# Reading an antibody interface, swap by swap

The target is an XRE family transcriptional regulator from Eubacteriales: MFTEIFVQLLQEKNLTAYKVAKETSISQGLMNEYKNGIKLPTLQNVVKIADCLDCSIDYLLGRTDNPEINK

The starting antibody Fv, with heavy and light chains each numbered sequentially: VH: EVKLEESGGGLVQPGGSMKLSCVASGFTVSNHQMNWVRQSPEKGLDWVAEIYLEDDKIVTHYAESVKGRFTISRDDSKNSVYLQMNNLRPEDTGIYYCTPFGPQDNYWGQGTLVTVSA VL: DVVMTQTPLSLPVSLGDQASISCRSSQSLLSSLGNTFLHWFLQKPGQSPKLLIYKVSNRYSGVPERFSGSGSGTDFTLKISRVEAEDLGVYFCSQDKEPPGTFGGGTKLEIK

In silico complex, binder last:
Amino acid sequence: MFTEIFVQLLQEKNLTAYKVAKETSISQGLMNEYKNGIKLPTLQNVVKIADCLDCSIDYLLGRTDNPEINK
Amino acid sequence: EVKLEESGGGLVQPGGSMKLSCVASGFTVSNHQMNWVRQSPEKGLDWVAEIYLEDDKIVTHYAESVKGRFTISRDDSKNSVYLQMNNLRPEDTGIYYCTPFGPQDNYWGQGTLVTVSA
Amino acid sequence: DVVMTQTPLSLPVSLGDQASISCRSSQSLLSSLGNTFLHWFLQKPGQSPKLLIYKVSNRYSGVPERFSGSGSGTDFTLKISRVEAEDLGVYFCSQDKEPPGTFGGGTKLEIK
């Protein structure tokens, strides 16, 4: 599920919701709601988050165990 | 909509103390890094202090020029941020703004004027 | 601290002219994740600063297309293609790549 994978990626990469919000230009408030499982991101925001975390959208949404971006 | 309302400024003599308040509406202070930024004709804009929550702990940082004299705090139940200023100097004179720090959350209030003059 | 140097300090123009403002930083504003944390603000008389452009070239909501930003690394430019009366005020560049956030000294755009 997105929330669990997102939180795990933040921990693994030593990033905070604040840093991801800053890098993606997504609201800090909204990013904290994503982290806390209050909201799921829009498609546009999923792309921005995946790019920031350097992982595939499929991995971020739990469709694969492979974090690499498809080429 | 988003509003930030700073208050508590005024005229104070050097060495005096003052407490600024900032009340936010339209967003949640506890979900953001909140900052005090000041502006004067002589120094322009300079960052003063920041406060945020990291792993359920309050984190604060201060500009070197105010460290030891200023204390930033917040009250999440009132959606408010504060700046306690002690041992004020003339160079602390300026308009003080409370603002979250982020590209999509960059909102500023009207500011509150602090004048430190003999 | 990162030093931000703006030029010119004052920029007199006629309405309809193009205006160009330079900002230089004492170190690169490029993050390890590929973003450049250089922003532009406009402060009109009697008002607080308002975000105009973020991350070099992205116009904030409601900002007219006549405003554009460019640059990379340490060297940045804000351009106004046709100055209008509502564009007058003081422009600041800022960085938030390295704590503490810092600001340029400002450029006053005024009618000559």
């Amino acid at each position: 599920m997105f929330t669990e994978i997102f939180v795990q990626l933040l921990q693994e990469k030593n990033l905070t919701a604040y840093k991801v919000a800053k890098e993606t230009s997504i609201s800090q408030g909204l990013m904290n709601e994503y982290k806390n499982g209050i909201k799921l991101p829009t498609l546009q925001n999923v792309v921005k988050i995946a790019d920031c975390l350097d992982c595939s959208i499929d991995y971020l949404l739990g469709r694969t165990d492979n974090p690499e971006i498809n080429k | 909509e988003v509003k930030l309302e700073e208050s508590g400024g005024g005229l104070v003599q050097p060495g005096g103390s003052m407490k600024l308040s900032c009340v936010a509406s339209g967003f949640t202070v506890s979900n953001h890094q909140m900052n005090w930024v000041r502006q004067s004709p002589e120094k322009g804009l300079d960052w003063v202090a920041e406060i945020y929550l990291e792993d359920d702990k309050i984190v604060t940082h201060y500009a070197e020029s105010v460290k030891g004299r200023f204390t930033i705090s917040r009250d999440d139940s009132k959606n408010s941020v504060y700046l306690q200023m002690n041992n004020l100097r003339p160079e602390d004179t300026g308009i003080y703004y409370c603002t979250p720090f982020g590209p999509q959350d960059n909102y500023w209030g009207q500011g509150t004027l602090v004048t430190v003059s003999a | 601290d990162v030093v931000m140097t703006q030029t010119p300090l004052s920029l007199p123009v006629s309405l309809g002219d193009q205006a160009s403002i330079s900002c230089r930083s004492s170190q690169s504003l490029l993050s390890s994740l590929g973003n450049t944390f250089l922003h532009w603000f406009l402060q009109k008389p009697g008002q607080s600063p308002k975000l105009l452009i973020y991350k070099v070239s992205n116009r904030y909501s409601g900002v007219p297309e006549r405003f554009s930003g460019s640059g990379s690394g340490t060297d940045f430019t804000l351009k106004i293609s046709r100055v209008e009366a509502e564009d007058l005020g003081v422009y600041f560049c800022s960085q938030d790549k390295e704590p503490p956030g810092t600001f340029g000294g400002g450029t006053k755009l005024e009618i000559k």

Every structure and outcome here is a computer prediction, and none has been measured.

## Design 1

Heavy Pro103, in CDR-H3, rests against target Ser25. What does heavy p.Pro103Ala do to affinity?

Result: Predicted affinity shows no discernible change, and the parent sequence stays. Alanine makes no steady contact, and heavy Asp105 loses its hydrogen bond to target Ser27. Neither contact seems essential here.

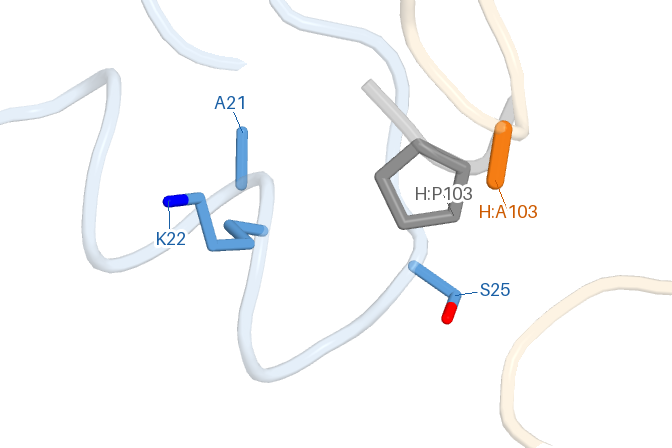
Heavy p.Pro103Ala near target Ala21, Lys22 and Ser25, with the old side chain gray, the new one orange and target residues blue. Here and below, any dashes link polar atoms that lie close in one sampled model; the text goes by what most predictions agree on, which may be fewer bonds.

## Design 2

Heavy Pro103 and light framework Tyr54 both touch target Ser25, while light Ser31, in CDR-L1, hydrogen-bonds to target Glu23. Is heavy p.Pro103Tyr with light p.Ser31Val/p.Tyr54Leu worth synthesizing for tighter binding?

Result: No, it is predicted to bind worse. No reliable pose emerges, so contacts cannot explain why, though valine lacks the hydroxyl that serine offers Glu23.

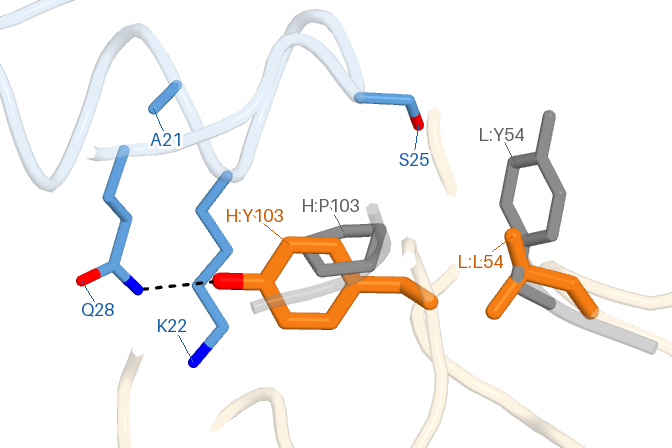
Heavy p.Pro103Tyr and light p.Tyr54Leu near target Lys22, Ser25 and Gln28.

## Design 3

Light Leu33 lies against target Glu23, and light Tyr54 against target Ser25. Light Asp96, in CDR-L3, holds target Lys22 through packing and a backbone hydrogen bond. True or false: light p.Leu33Asp/p.Tyr54Gly/p.Asp96Ser binds less tightly than the parent sequence?

Result: True, predicted binding is far weaker. The model cannot place the antibody with confidence. Stripping away a ring and putting an acid near Glu23 are both plausible costs.

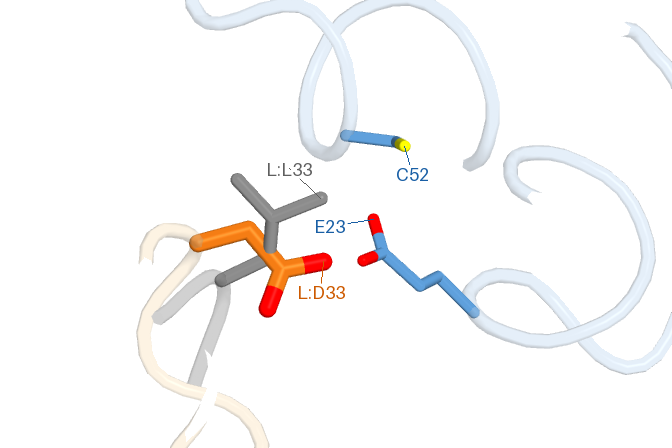
Light p.Leu33Asp near target Glu23 and Cys52.

## Design 4

Heavy Asn31, in CDR-H1, touches target Asn32 and bonds to it through its own backbone. Heavy Leu53 has no steady partner, and light Phe37 covers target Lys22 and Glu23. How would heavy p.Asn31Gly/p.Leu53Ile with light p.Phe37Ser change engagement?

Result: It weakens predicted engagement. The pose is too uncertain to read, although shrinking two contacting side chains may remove useful surface.

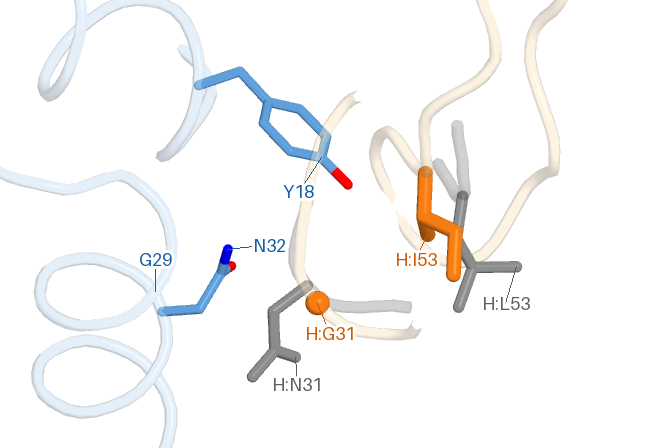
Heavy p.Asn31Gly/p.Leu53Ile, laid onto the parent's pose, near target Tyr18, Gly29 and Asn32.

## Design 5

Heavy Tyr52, in CDR-H2, leans on Tyr18 in a target helix. How does heavy p.Tyr52Arg affect affinity?

Result: Predicted affinity increases, and this becomes the parent sequence. Arginine keeps the Tyr18 contact and heavy Glu54 joins it, while heavy Gln104 loses a hydrogen bond to the backbone of target Ser25. Arginine's flat, positive tip can pair well with an aromatic ring, which may explain the gain.

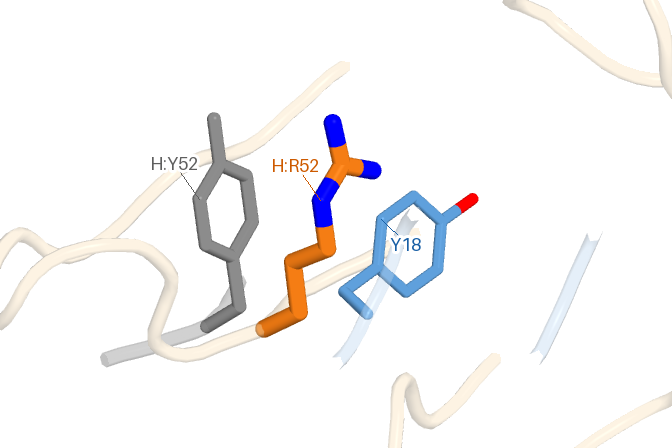
Heavy p.Tyr52Arg beside target Tyr18.

## Design 6

Heavy His32 touches target Gln28 and hydrogen-bonds to the backbone of target Gly29. Heavy Asp56 has no steady contact, and light Leu33 meets only target Glu23. Is heavy p.His32Tyr/p.Asp56Glu with light p.Leu33Phe worth making?

Result: Yes, tighter binding is predicted, and all three swaps enter the parent sequence. Light Phe33 spreads across target Leu15, Lys19, Glu23 and Cys52. Heavy Tyr32 lies against Gln28 and Gly29, while heavy Glu56 finds no partner. Heavy Pro100 gains a backbone bond to Gln28, and heavy Glu54 leaves target Tyr18. The larger rings probably bury more surface, but their individual shares are unknown.

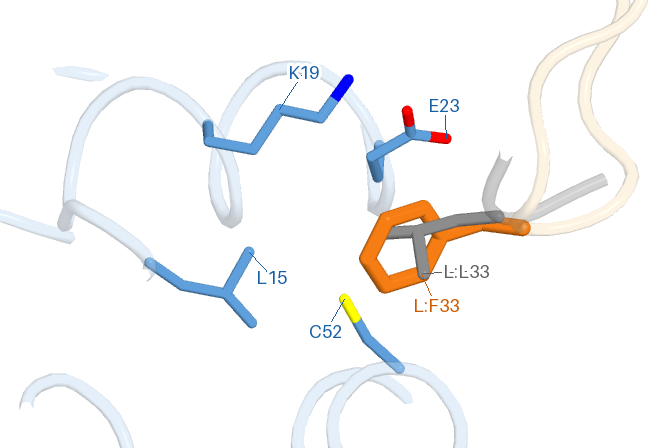
Light p.Leu33Phe among target Leu15, Lys19, Glu23 and Cys52.

## Design 7

Heavy Asn31 holds target Asn32, heavy Tyr32 covers target Gln28 and Gly29, and light Tyr54 meets target Ser25. True or false: heavy p.Asn31Glu/p.Tyr32Leu with light p.Tyr54His binds less tightly?

Result: True, according to the prediction. Heavy Glu31 sits near the like charge of target Glu33, heavy Leu32 reaches only Gln28, and light His54 just grazes Ser25. Heavy Pro100 and Asp105 also lose their bonds to Gln28. Repulsion and thinner packing probably outweigh the contacts regained elsewhere.

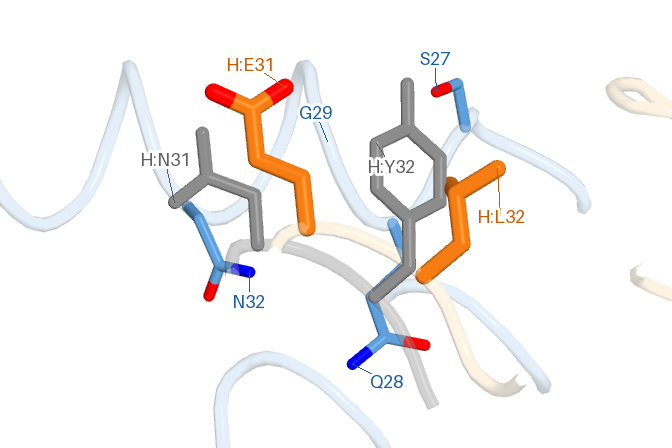
Heavy p.Asn31Glu/p.Tyr32Leu near target Gln28, Gly29 and Asn32.

## Design 8

Light Asp96 packs against target Lys22 and bonds to it through the backbone. How would light p.Asp96Gly change engagement?

Result: Modelled engagement weakens. Glycine keeps the backbone bond but loses the packing. The side chain therefore seems to matter, perhaps by offering negative charge near the lysine or by steadying the loop.

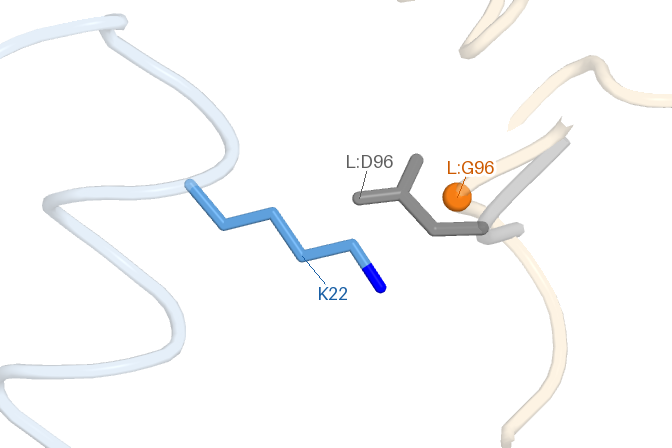
Light p.Asp96Gly beside target Lys22.

## Design 9

Heavy Tyr32 covers target Gln28 and Gly29, heavy Asp55 forms a salt bridge with target Lys35, and light Ser31 bonds to target Glu23. What does heavy p.Tyr32Leu/p.Asp55Ser with light p.Ser31Leu do to affinity?

Result: Predicted affinity falls sharply. Heavy Leu32 again misses Gly29, heavy Ser55 only brushes target Thr16, and light Leu31 only brushes target Lys19. Light Phe33 also slips off target Leu15. Losses in several regions may add up.

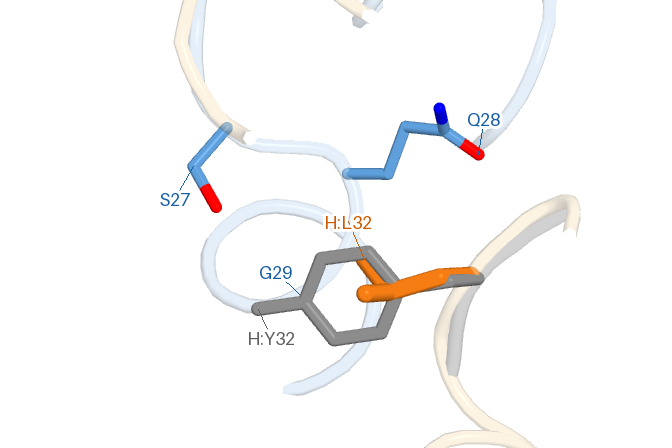
Heavy p.Tyr32Leu near target Ser27, Gln28 and Gly29.

## Design 10

Beside heavy Tyr32 and its contacts with target Gln28 and Gly29, heavy Gln33 hydrogen-bonds to target Tyr18 and, through its backbone, to Gln28. Heavy Asp105 bonds to target Ser27 and the Gln28 backbone. Is heavy p.Tyr32His/p.Gln33Leu/p.Asp105Tyr worth synthesizing?

Result: No, it is expected to bind worse. Heavy His32 skims Gln28 and Gly29, and heavy Leu33 keeps Tyr18 packing and the backbone bond but loses the bond to Tyr18. Heavy Tyr105 hardly reaches Ser27, suggesting that a bulky ring cannot replace aspartate's compact hydrogen bonding, though the swap is not isolated.

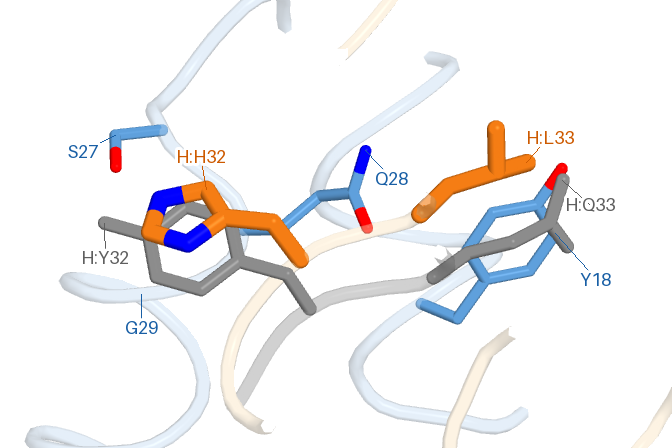
Heavy p.Tyr32His/p.Gln33Leu near target Tyr18, Ser27, Gln28 and Gly29.

## Design 11

Heavy Ile58, in CDR-H2, makes no lasting target contact. True or false: heavy p.Ile58Tyr binds less tightly?

Result: False, predicted binding is roughly equal, and the parent sequence stays. Tyrosine finds no partner either. Heavy Glu56 takes over target Thr16 from heavy Glu54 and touches target Tyr18, while heavy Gln33 loses its Tyr18 bond, apparently an even trade.

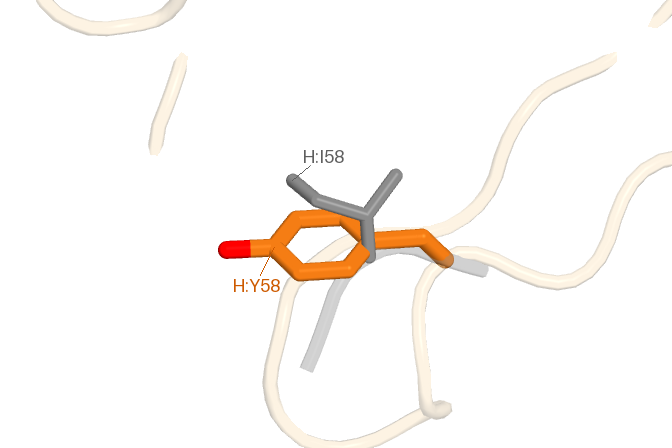
Heavy p.Ile58Tyr, with no target residue close enough to draw.

## Design 12

Heavy Asn31 holds target Asn32. Along a target loop, heavy Gln104 lies against Ile26 and Ser27, and light Tyr54 against Ser25. How would heavy p.Asn31Asp/p.Gln104Leu with light p.Tyr54Trp change engagement?

Result: It greatly weakens predicted engagement. Heavy Asp31 keeps the Asn32 contacts. Heavy Leu104 shifts to Ser25, which light Trp54 also touches, and heavy Pro103 loses its place there. Crowding of this polar loop is possible, but the contacts do not clearly explain so large a drop.

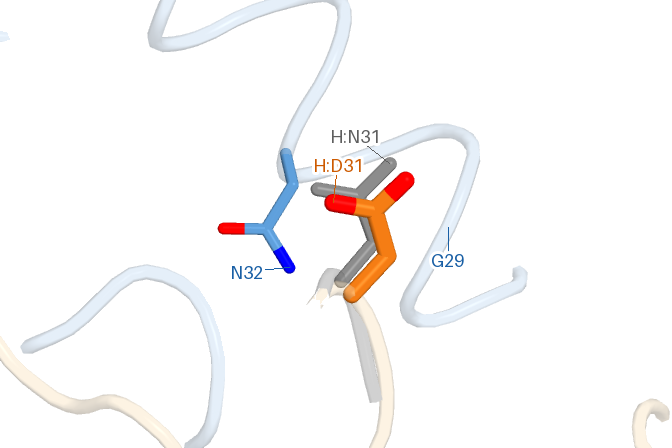
Heavy p.Asn31Asp near target Gly29 and Asn32.

## Design 13

Heavy Asp55, in CDR-H2, forms a salt bridge with target Lys35. What does heavy p.Asp55Asn do to affinity?

Result: The prediction shows no discernible effect, so aspartate stays. Neutral asparagine barely reaches Lys35. The bridge seems to add little, perhaps because water competes for both charges.

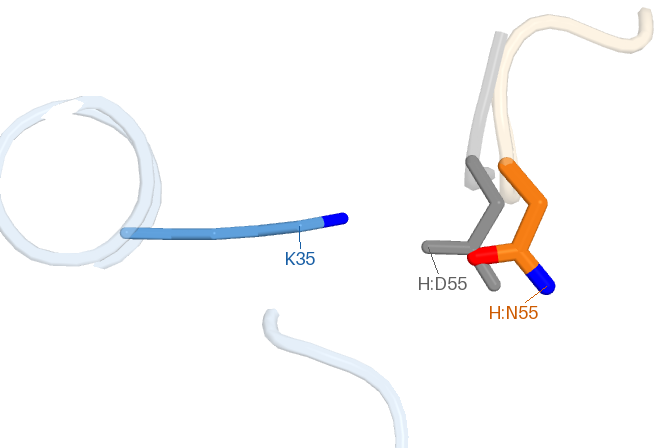
Heavy p.Asp55Asn beside target Lys35.

## Design 14

Heavy Gln33 packs and hydrogen-bonds with target Tyr18, and its backbone bonds to target Gln28. Heavy Leu53 and light Ser32 have no steady partners. Is heavy p.Gln33Ala/p.Leu53Asn with light p.Ser32Glu worth making?

Result: Yes, it is predicted to bind more tightly, and it becomes the parent sequence. Heavy Ala33 keeps the packing and backbone bond, while heavy Glu50 now bonds to Tyr18, possibly using the room freed. Light Glu32 forms a salt bridge with target Lys19, despite lying near target Glu23. Heavy Asn53 grazes target Asn32, and heavy Glu56 replaces Glu54 at target Thr16. No single swap can claim the gain.

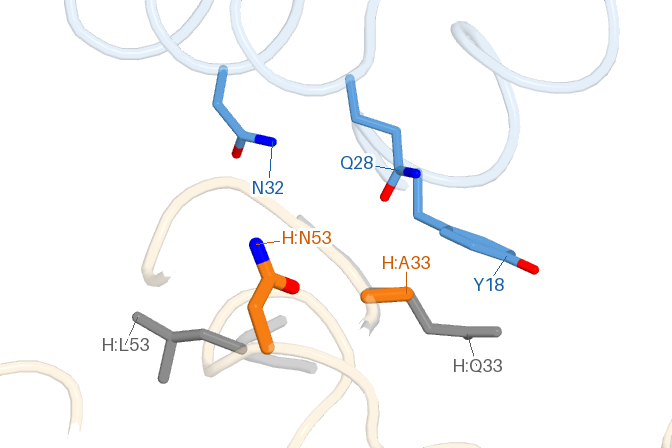
Heavy p.Gln33Ala/p.Leu53Asn near target Tyr18, Gln28 and Asn32.

## Design 15

Light Lys97, in CDR-L3, only brushes target Lys22. True or false: light p.Lys97Leu binds less tightly?

Result: False, modelled binding is about equal, and lysine stays. Leucine is just as peripheral, which may be why removing the positive charge matters little. Light Lys55 gains a bond to the Lys22 backbone, while light Tyr54 leaves target Ser25.

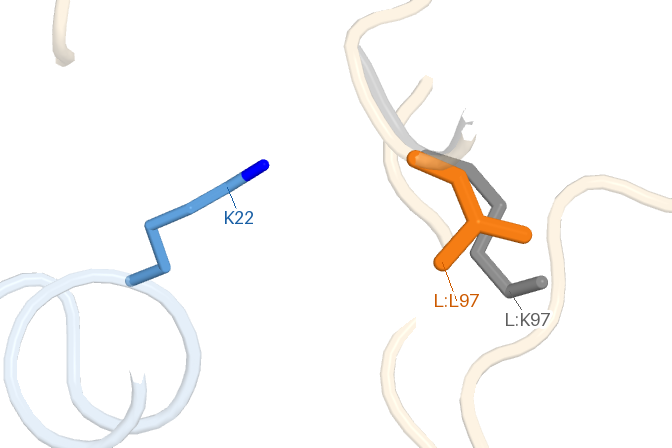
Light p.Lys97Leu beside target Lys22.

## Design 16

Heavy Pro103 still rests against target Ser25. How would heavy p.Pro103Ala change engagement in the present parent sequence?

Result: It leaves predicted engagement unchanged, and proline stays. Alanine makes only glancing contact with Ser25, so the proline ring again appears dispensable.

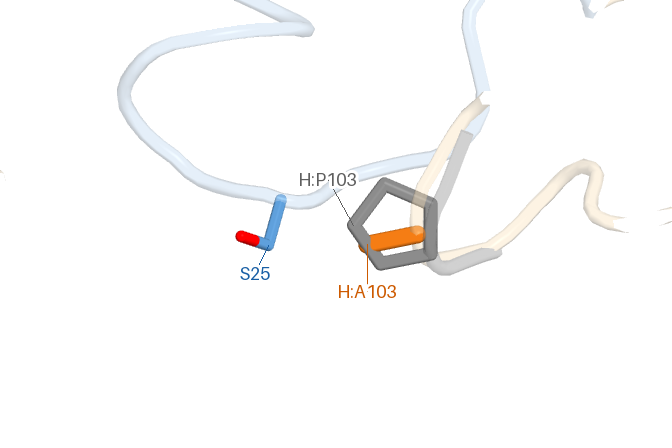
Heavy p.Pro103Ala beside target Ser25.

## Design 17

Heavy Asp55 now bonds to target Lys35 and the backbone of target Ala17. Light Glu32 pairs with target Lys19, and light Phe33 covers target Leu15, Lys19, Glu23 and Cys52. What does heavy p.Asp55Asn with light p.Glu32Gln/p.Phe33Asn do to affinity?

Result: Predicted affinity decreases. Light Gln32 has no steady contact, and light Asn33 keeps only Glu23. Heavy Asn55 grazes target Thr16, while heavy Glu56 leaves Thr16 and Tyr18. Since p.Asp55Asn alone was neutral in an earlier parent, the light swaps are the likelier cause.

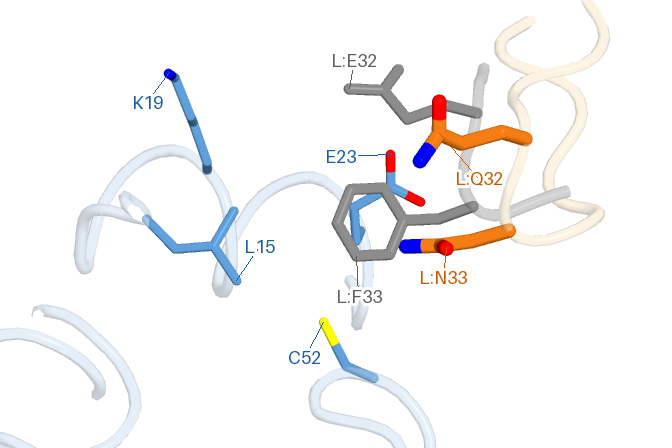
Light p.Glu32Gln/p.Phe33Asn near target Leu15, Lys19, Glu23 and Cys52.

## What this target wants

Design 14 is the best overall, with a confidently modelled interface and predicted binding far better than the start. It carries heavy p.His32Tyr/p.Gln33Ala/p.Tyr52Arg/p.Leu53Asn/p.Asp56Glu and light p.Ser32Glu/p.Leu33Phe.

Its sequence is: VH: EVKLEESGGGLVQPGGSMKLSCVASGFTVSNYAMNWVRQSPEKGLDWVAEIRNEDEKIVTHYAESVKGRFTISRDDSKNSVYLQMNNLRPEDTGIYYCTPFGPQDNYWGQGTLVTVSA VL: DVVMTQTPLSLPVSLGDQASISCRSSQSLLSEFGNTFLHWFLQKPGQSPKLLIYKVSNRYSGVPERFSGSGSGTDFTLKISRVEAEDLGVYFCSQDKEPPGTFGGGTKLEIK

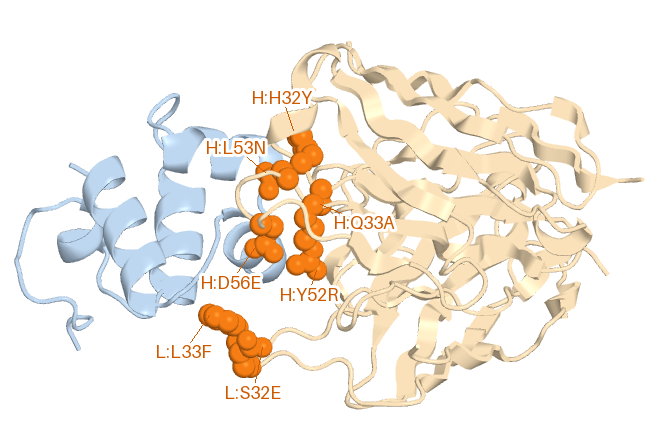
The final complex, with the target pale blue, the binder pale orange and side chains that differ from the start as orange spheres.

On the heavy chain, the predictions favor Arg52 against target Tyr18, the one gain traced to a single swap, with small Ala33 and hydrogen-bonding Glu50 alongside. They also favor an aromatic Tyr32 over target Gln28 and Gly29, and polar Gln104 and Asp105 along target Ile26 to Gln28.

On the light chain, they favor Phe33 on the patch around target Leu15 and Cys52, Glu32 opposite target Lys19, and Asp96 rather than glycine at target Lys22. Light Ser31, Asn35 and Lys55 supply hydrogen bonds to target Glu23, with light Phe37 packing beside them and light Tyr54 on target Ser25.

Heavy positions 55, 58 and 103 and light 97 tolerate the single swaps tried. The predictions disfavor an acid at heavy 31 near target Glu33, a greasy side chain at light 31, and loss of the contacting aromatic rings, although these warnings all come from combined swaps.